# Designing a minibinder against TsaE

The target is the bacterial tRNA threonylcarbamoyladenosine biosynthesis protein TsaE.

Target sequence: MKTLAKATIHSLTELDDFTKSLVSVVKPGSICLFYAEMGAGKTTFVKSFMSHLGIDSITSPTYTLINEYHSNPPVYHMDLYRLESEAAIDSLDLEYYFSQSQYLFFIEWAEKLIDINFPYISISITQQDSSRIIDVSLR

Starting binder sequence: MTEVERIVERLAAEYGVEVEIEEGKDPAIPLAYETPSGEPFERNIYIDKDASPERVEAALARVKRDPDFLRHVAALRARRRQ

Predicted complex (target, then binder):
């Protein structure tokens, strides 16, 4: 495990600065798995990050399951919240998506993935009073 | 209508798919079909509204080969035959 970045974030401005620093670190092909409670700021993080790629119209993928953005690099933004069985997760064919090494992946509710056997970047968001502790680590 | 929107609309007409065009937003291509296990599959493809026409054409070339797009097109065609 290697820490790529860690910060305590007190405002949206600090979040934007933090995600800006990540653009050069989170390379195409990276699989970013969010570990955070509901309401902790996962989609806000993705919106902040994607704004630095010129995409300002991010919508939550909770109901669409997968949103694809043809940015540079292109991005898949997924939310596994509504998937309630191993069969449902298997039907996504995640190996197909991950084989597209030019894409960057943001996956919310990654706790639904069992037996992770690929390298990934963990993005942990912990709420502490009025701030967020964000840890970005290579796994 | 922007040039990007015209290009996306042309793909929609060619394949008989719907696209979502709204002023100030990236064009979206909603995909939907039922998996072999009977689960609904949903996905949105967004095209960068500020991309060059050349980049948009390249993105759509990728879309045309996308298995989820092709499954969506097949599902729509199956319904129309009934």
């Amino acid at each position: 495990m290697k820490t790529l970045a860690k910060a305590t974030i007190h405002s949206l401005t600090e979040l934007d600065d933090f995600t800006k620093s990540l653009v050069s670190v989170v390379k195409p092909g990276s699989i970013c798995l969010f570990y955070a409670e509901m309401g902790a700021g996962k989609t806000t993080f993705v919106k902040s990050f994607m704004s630095h790629l010129g995409i300002d119209s991010i919508t939550s993928p909770t109901y669409t399951l997968i949103n694809e953005y043809h940015s540079n690099p292109p991005v898949y933004h997924m939310d596994l919240y509504r998937l309630e069985s191993e069969a449902a997760i298997d039907s996504l064919d995640l190996e197909y998506y991950f084989s597209q090494s030019q894409y960057l992946f943001f996956i919310e509710w990654a706790e639904k993935l069992i037996d992770i056997n690929f390298p990934y970047i963990s993005i942990s968001i912990t709420q502490q009073d009025s701030s967020r502790i964000i840890d970005v680590s290579l796994r | 209508m922007t040039e990007v929107e015209r290009i996306v609309e042309r793909l929609a007409a060619e394949y008989g798919v719907e696209v979502e065009i709204e002023e100030g937003k990236d064009p979206a291509i909603p995909l939907a079909y039922e998996t072999p296990s009977g689960e609904p599959f949903e996905r949105n493809i967004y095209i960068d509204k500020d991309a060059s026409p050349e980049r948009v054409e390249a993105a759509l070339a990728r879309v045309k080969r996308d298995p989820d797009f092709l499954r969506h097109v097949a599902a729509l065609r199956a319904r129309r035959r009934q």

Every structure here is a computed model of binder and target, so every binding outcome is predicted rather than measured.

## Round 1

What do the swaps R55W and A59S, in the binder's second helix, do to the starting design?

Prediction: The variant is predicted to bind better and becomes the working design. Binder R55 only grazes the target's H70–N72 loop, whereas W55 rests against N72. Binder position 59 stays against target H70, now joined by binder I45. The broad tryptophan ring may cover this loop better than a flexible arginine, though neither swap is tested alone.

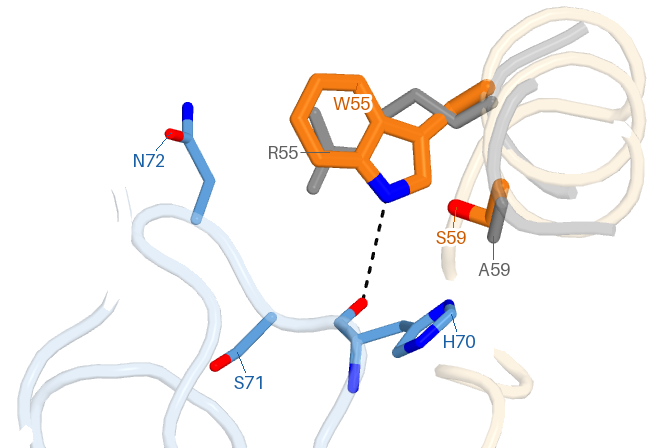
R55W and A59S beside target H70, S71 and N72, with old side chains gray, new ones orange and target residues blue. Here and below, any dashes link polar atoms that lie close in one sampled model; the text follows the consensus of the predictions, so the two can differ.

## Round 2

How does the working design fare with R43Q and I45L in its second strand, plus S59G and P67D in its helices?

Prediction: Predicted binding is greatly reduced, and the variant cannot be placed reliably on the target. Glutamine lacks the charge behind binder R43's salt bridge to target E68. The other swaps alter side chains that meet target E68, H70 and Y96, so several losses may add up.

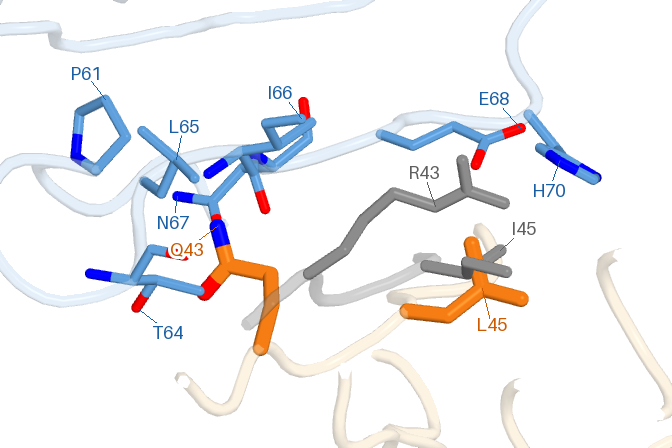
R43Q and I45L, overlaid on the earlier pose, near target I66, E68 and H70.

## Round 3

What follows from L11I and A12V in the binder's first helix, with W55E and S59E in the second?

Prediction: This version is predicted to bind far worse, with no dependable bound arrangement. Binder positions 11 and 12 have no steady target contact beforehand, while W55 and S59 lie against target N72 and H70. Glutamates may suit that loop poorly, although the first-helix swaps could also disturb the binder's fold.

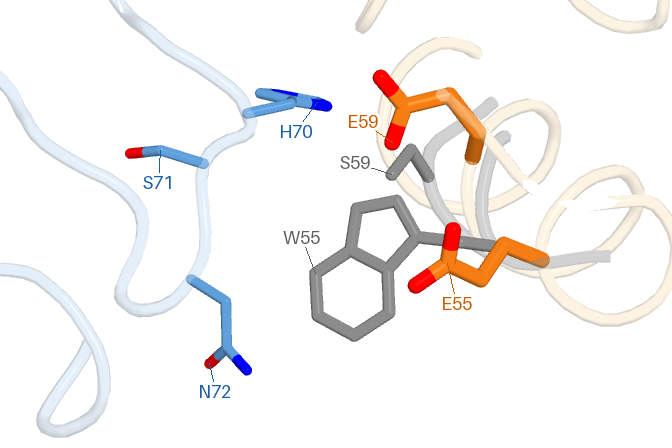
W55E and S59E, overlaid on the earlier pose, near target H70, S71 and N72.

## Round 4

What happens when the binder's loops take D26I and D48E?

Prediction: Predicted binding falls sharply, and the binder's placement becomes uncertain. Binder D26 hydrogen-bonds to target S57, which an isoleucine side chain cannot do. Binder D48 only brushes target H70, and glutamate keeps its charge while adding length. Losing the polar group at 26 is a plausible but unisolated cause.

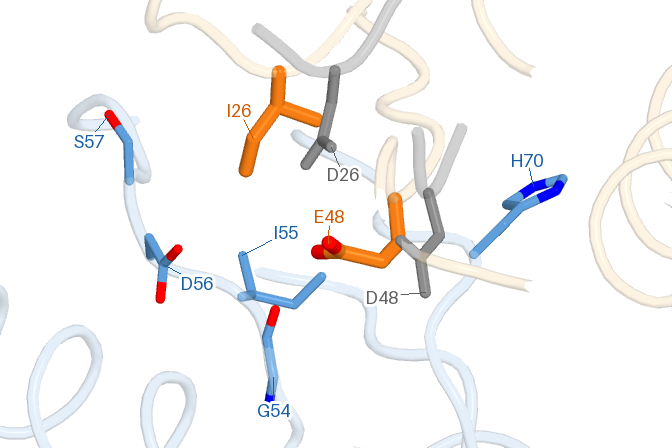
D26I and D48E with target I55, D56, S57 and H70.

## Round 5

How do V63L in the binder's second helix and P67D in its third affect binding?

Prediction: The pair is predicted to bind worse, and no trustworthy pose emerges. Binder V63 has only marginal contact with target H70, but P67 sits against target Y96. A charged aspartate is probably a poorer neighbor for that aromatic ring, though the leucine may contribute.

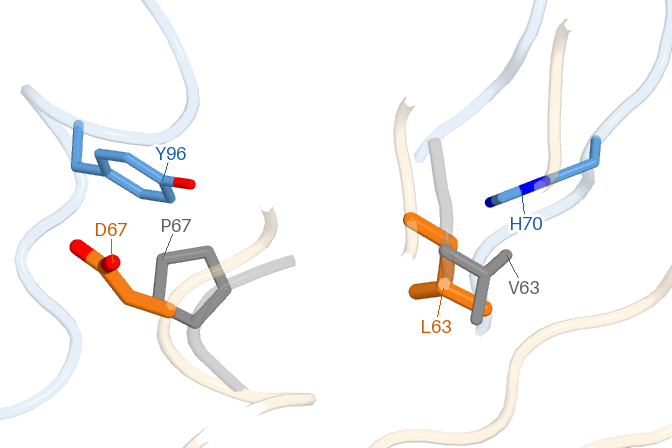
P67D and V63L with target Y96 and H70.

## Round 6

What is the effect of Y46E and I47T, where the binder's second strand runs into a loop?

Prediction: Predicted binding is much reduced, leaving no convincing complex. Binder Y46 lies against target N67 and Y69 while its backbone hydrogen-bonds to target E68 and H70; binder I47 also leans on H70. Smaller, more polar residues probably strip away packing that supports this strand pairing.

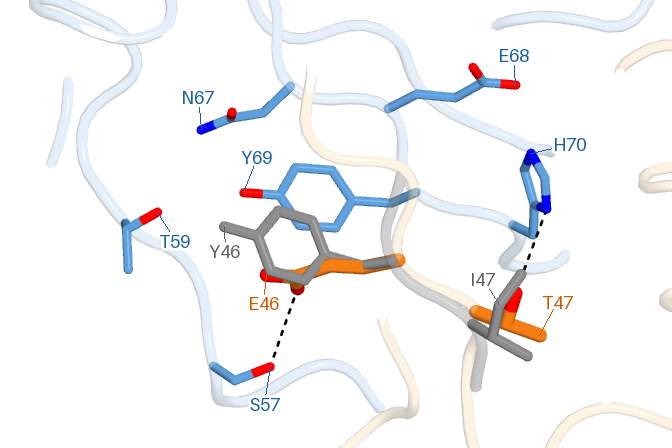
Y46E and I47T with target N67, E68, Y69 and H70.

## Round 7

Suppose the binder's strands receive T35S, E39L, R43K and I45V. What changes?

Prediction: Predicted binding is improved, and all four swaps enter the working design. Binder position 39 shifts from target A88 to a hydrophobic contact with L83. Binder K43 keeps the contact with target I66 and the salt bridge to E68, but loses arginine's hydrogen bond to Y97. Binder V45 still meets target E68 and H70, and position 35 still skims target S91. Leucine's nonpolar surface or valine's preference for strands may help, but no swap can be singled out.

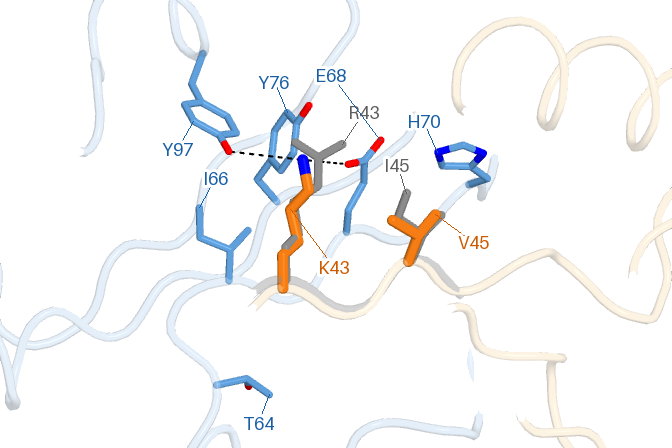
R43K and I45V with target I66, E68, H70 and Y97.

## Round 8

How does the binder's second strand respond to L39E, F41Q, E42D and Y46S?

Prediction: The result is predicted to bind far worse, and its position on the target is unresolved. Beforehand, binder F41 nestles among target L65, I66 and L92, while binder L39, E42 and Y46 meet target L83, T64 and the N67/Y69 pair, respectively. Replacing both aromatic rings and the leucine with polar groups likely removes much of the strand's packing.

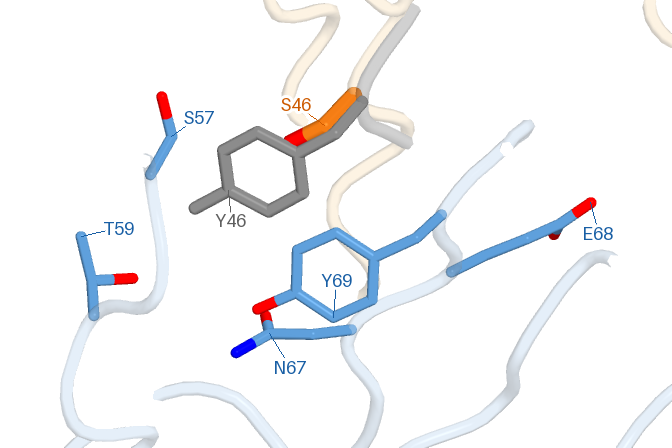
Y46S, overlaid on the earlier pose, near target N67, E68 and Y69.

## Round 9

What comes of the binder swaps D26Y and D48F in loops, N44T in the second strand and V63Q in the second helix?

Prediction: Predicted binding drops steeply, and the binder adopts a different pose. Binder position 26 leaves target S57 for L65 and L92. Binder F48 moves from near target H70 to T64, L65 and L83, and binder Q63 ends up grazing T64. Binder T44 keeps backbone pairing with target E68, loses it with I66 and hydrogen-bonds to H70. The new aromatics may favor a hydrophobic patch at the expense of the original alignment.

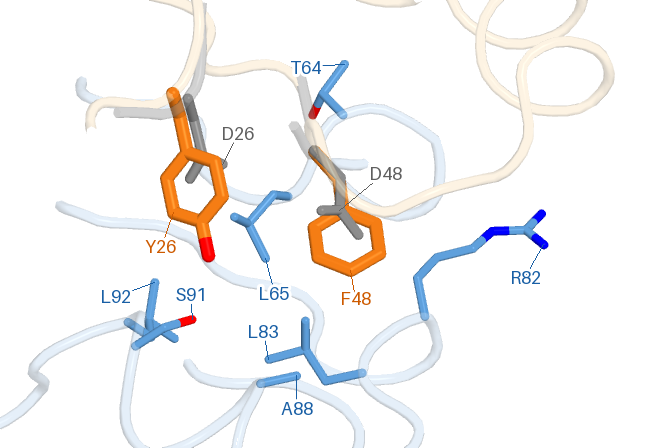
D26Y and D48F, with the old binder overlaid on the new pose, near target T64, L65, L83 and L92.

## Round 10

What does E42D alone do in the binder's second strand?

Prediction: It is predicted to bind worse. Binder D42 stays against target T64 and gains backbone hydrogen bonds to L65 and I66, plus a salt bridge to R82. Meanwhile, binder F41 loses contact with target L92. The added polar bonds may not repay that lost hydrophobic packing, and aspartate generally suits strands less well than glutamate.

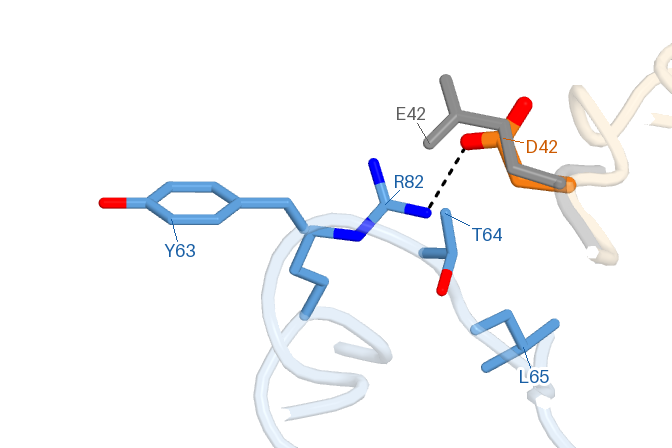
E42D with target Y63, T64, L65 and R82.

## Round 11

Where do the binder's loop swaps D26E, S37A and I47R lead when combined with E42L in its second strand?

Prediction: They lead to much worse predicted binding and no reliable placement. Binder D26 hydrogen-bonds to target S57, and a longer glutamate may miss that geometry. Binder I47 and E42 contact target H70 and T64, and both change character, while binder S37 hardly reaches target S91. The individual effects cannot be separated.

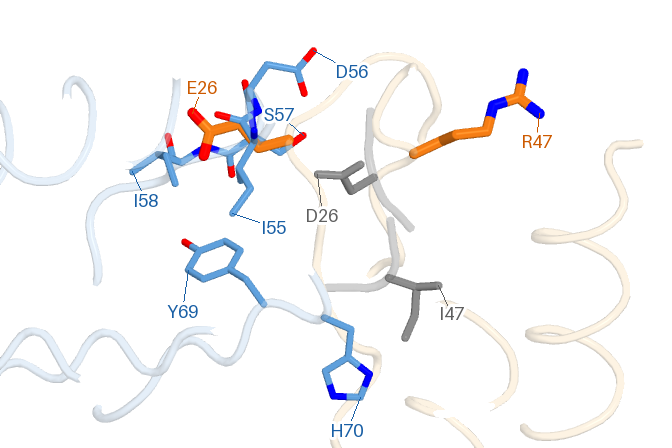
D26E and I47R, overlaid on the earlier pose, near target D56, S57, Y69 and H70.

## Round 12

What results from placing leucine at two binder loop positions, I47L and D66L?

Prediction: Predicted binding is strongly reduced, and the complex is poorly defined. Binder D66 sits near the like-charged target E68, so leucine should remove a repulsion, yet the pair brings no benefit. Perhaps binder I47's shape matters against target H70, or D66 helps start the binder's next helix.

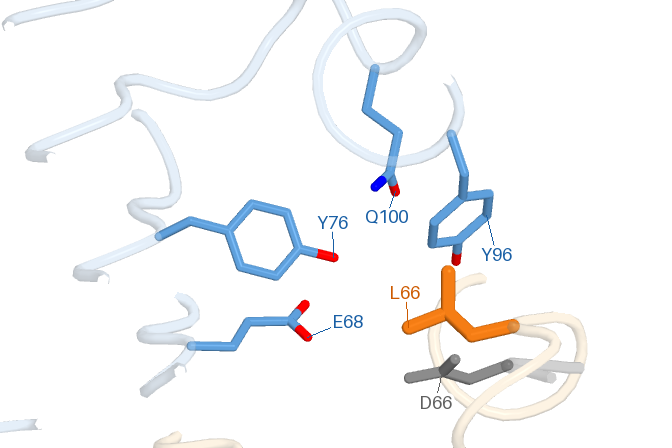
D66L with target E68, Y76, Y96 and Q100.

## Round 13

How do L39E, K43R and V45I, which restore the binder's original second strand, fare alongside S59T?

Prediction: The combination is predicted to bind worse. Binder position 39 gives up target L83 and only skims A88, while binder I45 keeps valine's partners. Binder R43 and T59 add hydrogen bonds to target Y76 and H70, but binder I47 loses H70 and binder D26 loses its backbone bond to target S57. The new bonds apparently fail to offset these losses.

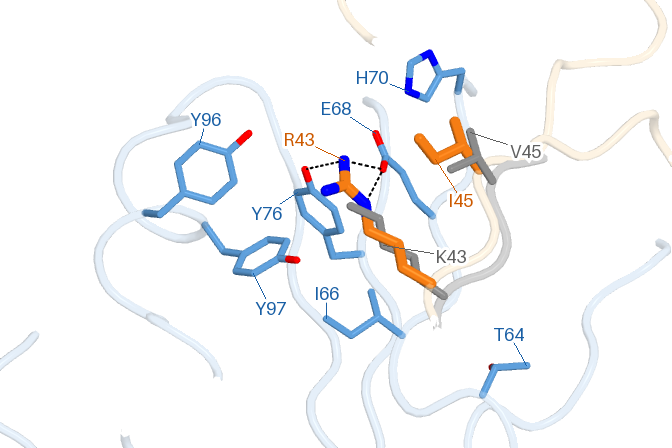
K43R and V45I with target I66, E68, H70, Y76 and Y97.

## Round 14

What happens with K43Q alone in the binder's second strand?

Prediction: The variant is predicted to bind far worse, and its pose is in doubt. Binder K43 lies along target I66 and forms a salt bridge with E68. Glutamine can hydrogen-bond but is shorter and neutral. Since lysine and arginine both make the bridge, this isolated swap suggests that positive charge matters here.

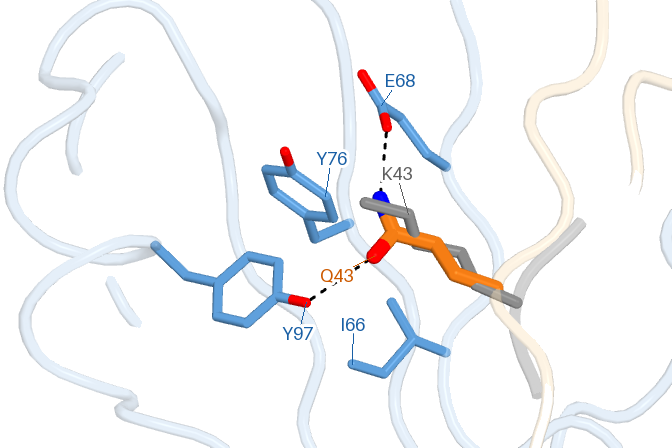
K43Q with target I66, E68, Y76 and Y97.

## Round 15

How do L39K and Y46F, toward opposite ends of the binder's second strand, affect the design?

Prediction: Predicted binding is reduced by a wide margin. Binder K39 has no steady contact where leucine met target L83. Binder F46 preserves tyrosine's contacts with target N67 and Y69 and its backbone pairing, and binder D48 gains target I55. Lost packing at 39 may matter, as may the tyrosine hydroxyl, which can reach target T59 in some models. The contacts do not fully explain so large a drop.

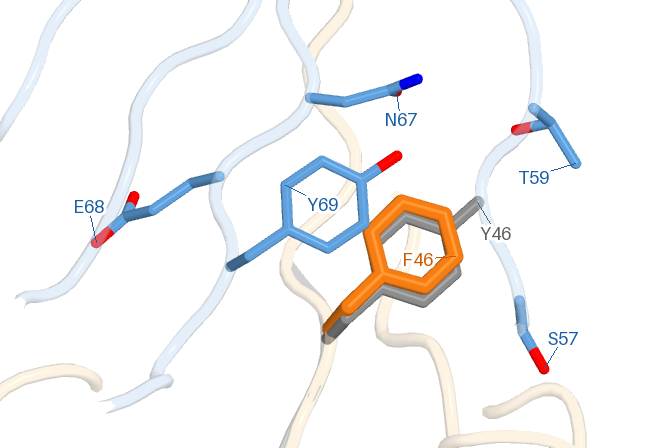
Y46F with target S57, T59, N67 and Y69.

## Round 16

What does D48P do in the loop after the binder's second strand?

Prediction: Predicted binding is greatly improved, and this variant becomes the working design. Where binder D48 only brushes target H70, proline settles against both I55 and H70. Its compact, uncharged ring probably fits this spot, and its restricted backbone may steady the end of the paired strand.

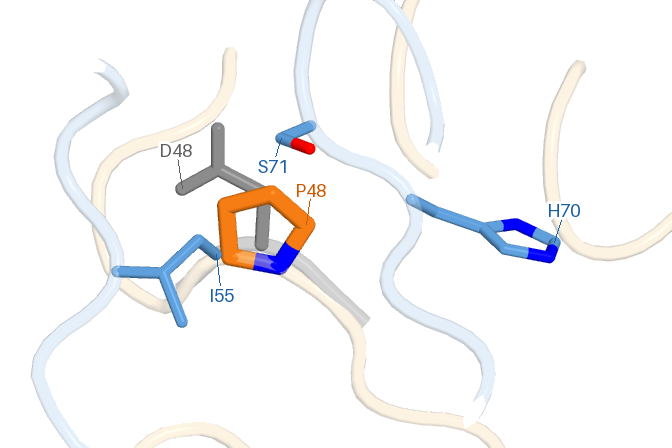
D48P with target I55, H70 and S71.

## Round 17

How does P48L, at the same binder position, compare?

Prediction: Leucine is predicted to bind worse. It contacts target I55 and H70 and reaches S71 as well. Elsewhere, binder Y46 and R62 gain contacts with target T59 and H70, while binder D26 loses a hydrogen bond to target S57. Proline's advantage therefore seems to involve shape or rigidity beyond simple hydrophobicity.

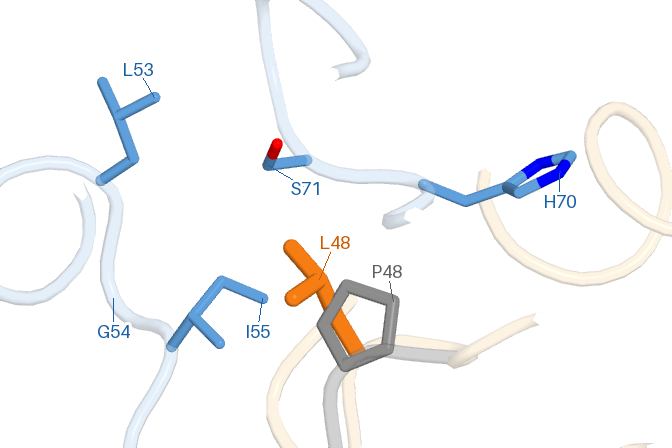
P48L with target I55, H70 and S71.

## Round 18

What follows from E42V in the binder's second strand and S59N in its second helix?

Prediction: The pair is predicted to bind much worse. Both positions keep their target partners, T64 and H70, but other contacts shift. Binder P48 loses target I55, and binder W55 now rests on target H70, losing its hydrogen bond to that residue's backbone and its contact with N72. The larger asparagine may crowd this region, though valine's role is unresolved.

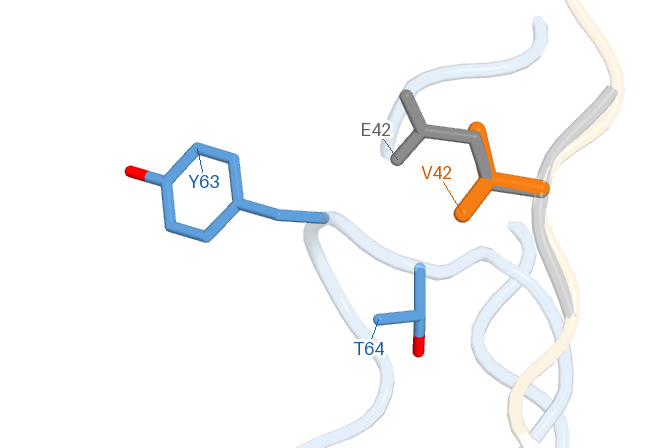
E42V with target Y63 and T64.

## Round 19

What is the effect of V45I in the binder's second strand together with W55E in its second helix?

Prediction: Predicted binding is reduced. Binder I45 meets target E68 and H70 just as valine does. Binder E55 makes no steady contact, whereas tryptophan hydrogen-bonds to the backbone of target H70 and lies against N72. That loss is the likelier cause, despite new contacts from binder Y46 and R62, but the swaps are not tested separately.

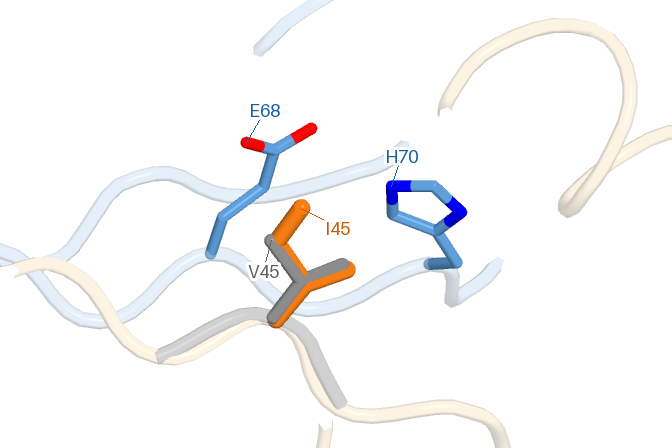
V45I with target E68 and H70.

## The final design

The best design overall comes from round 16. It carries T35S, E39L, R43K, I45V, D48P, R55W and A59S, and is predicted to bind far better than the starting design, with a confidently modeled interface.

Final binder sequence: MTEVERIVERLAAEYGVEVEIEEGKDPAIPLAYESPSGLPFEKNVYIPKDASPEWVEASLARVKRDPDFLRHVAALRARRRQ

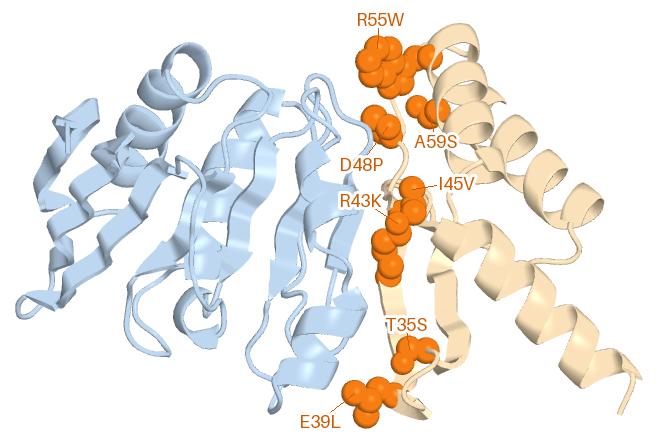
The whole final complex, with the target pale blue, the binder pale orange and side chains that differ from the start as orange spheres.

## What TsaE wants from a binder

The predictions favor a binder strand that pairs with the target's I66–H70 stretch through the backbones of binder N44 and Y46. Along it, they favor a positive side chain at 43 facing target E68, phenylalanine at 41 against target L65 and I66, and tyrosine at 46 over target N67 and Y69. Glutamate is preferred to aspartate at 42. Valine at 45 and leucine at 39, which meets target A88 in the final model, are supported only in combination with other swaps.

Around target H70, the favored binder has isoleucine at 47, proline at 48, tryptophan at 55 and a small serine at 59, with proline the clearest individual gain. At the edges, binder D26 hydrogen-bonds to target D56 and S57, binder K49 forms a salt bridge with D56, and binder P67 and D68 meet target Y96 and Y97.

The predictions disfavor neutral glutamine at binder position 43, and combinations that replace the strand's aromatics with polar residues, put glutamate at 55 or change D26. Extra contacts alone are a poor guide: several variants gain hydrogen bonds while losing established contacts, and are predicted to bind worse.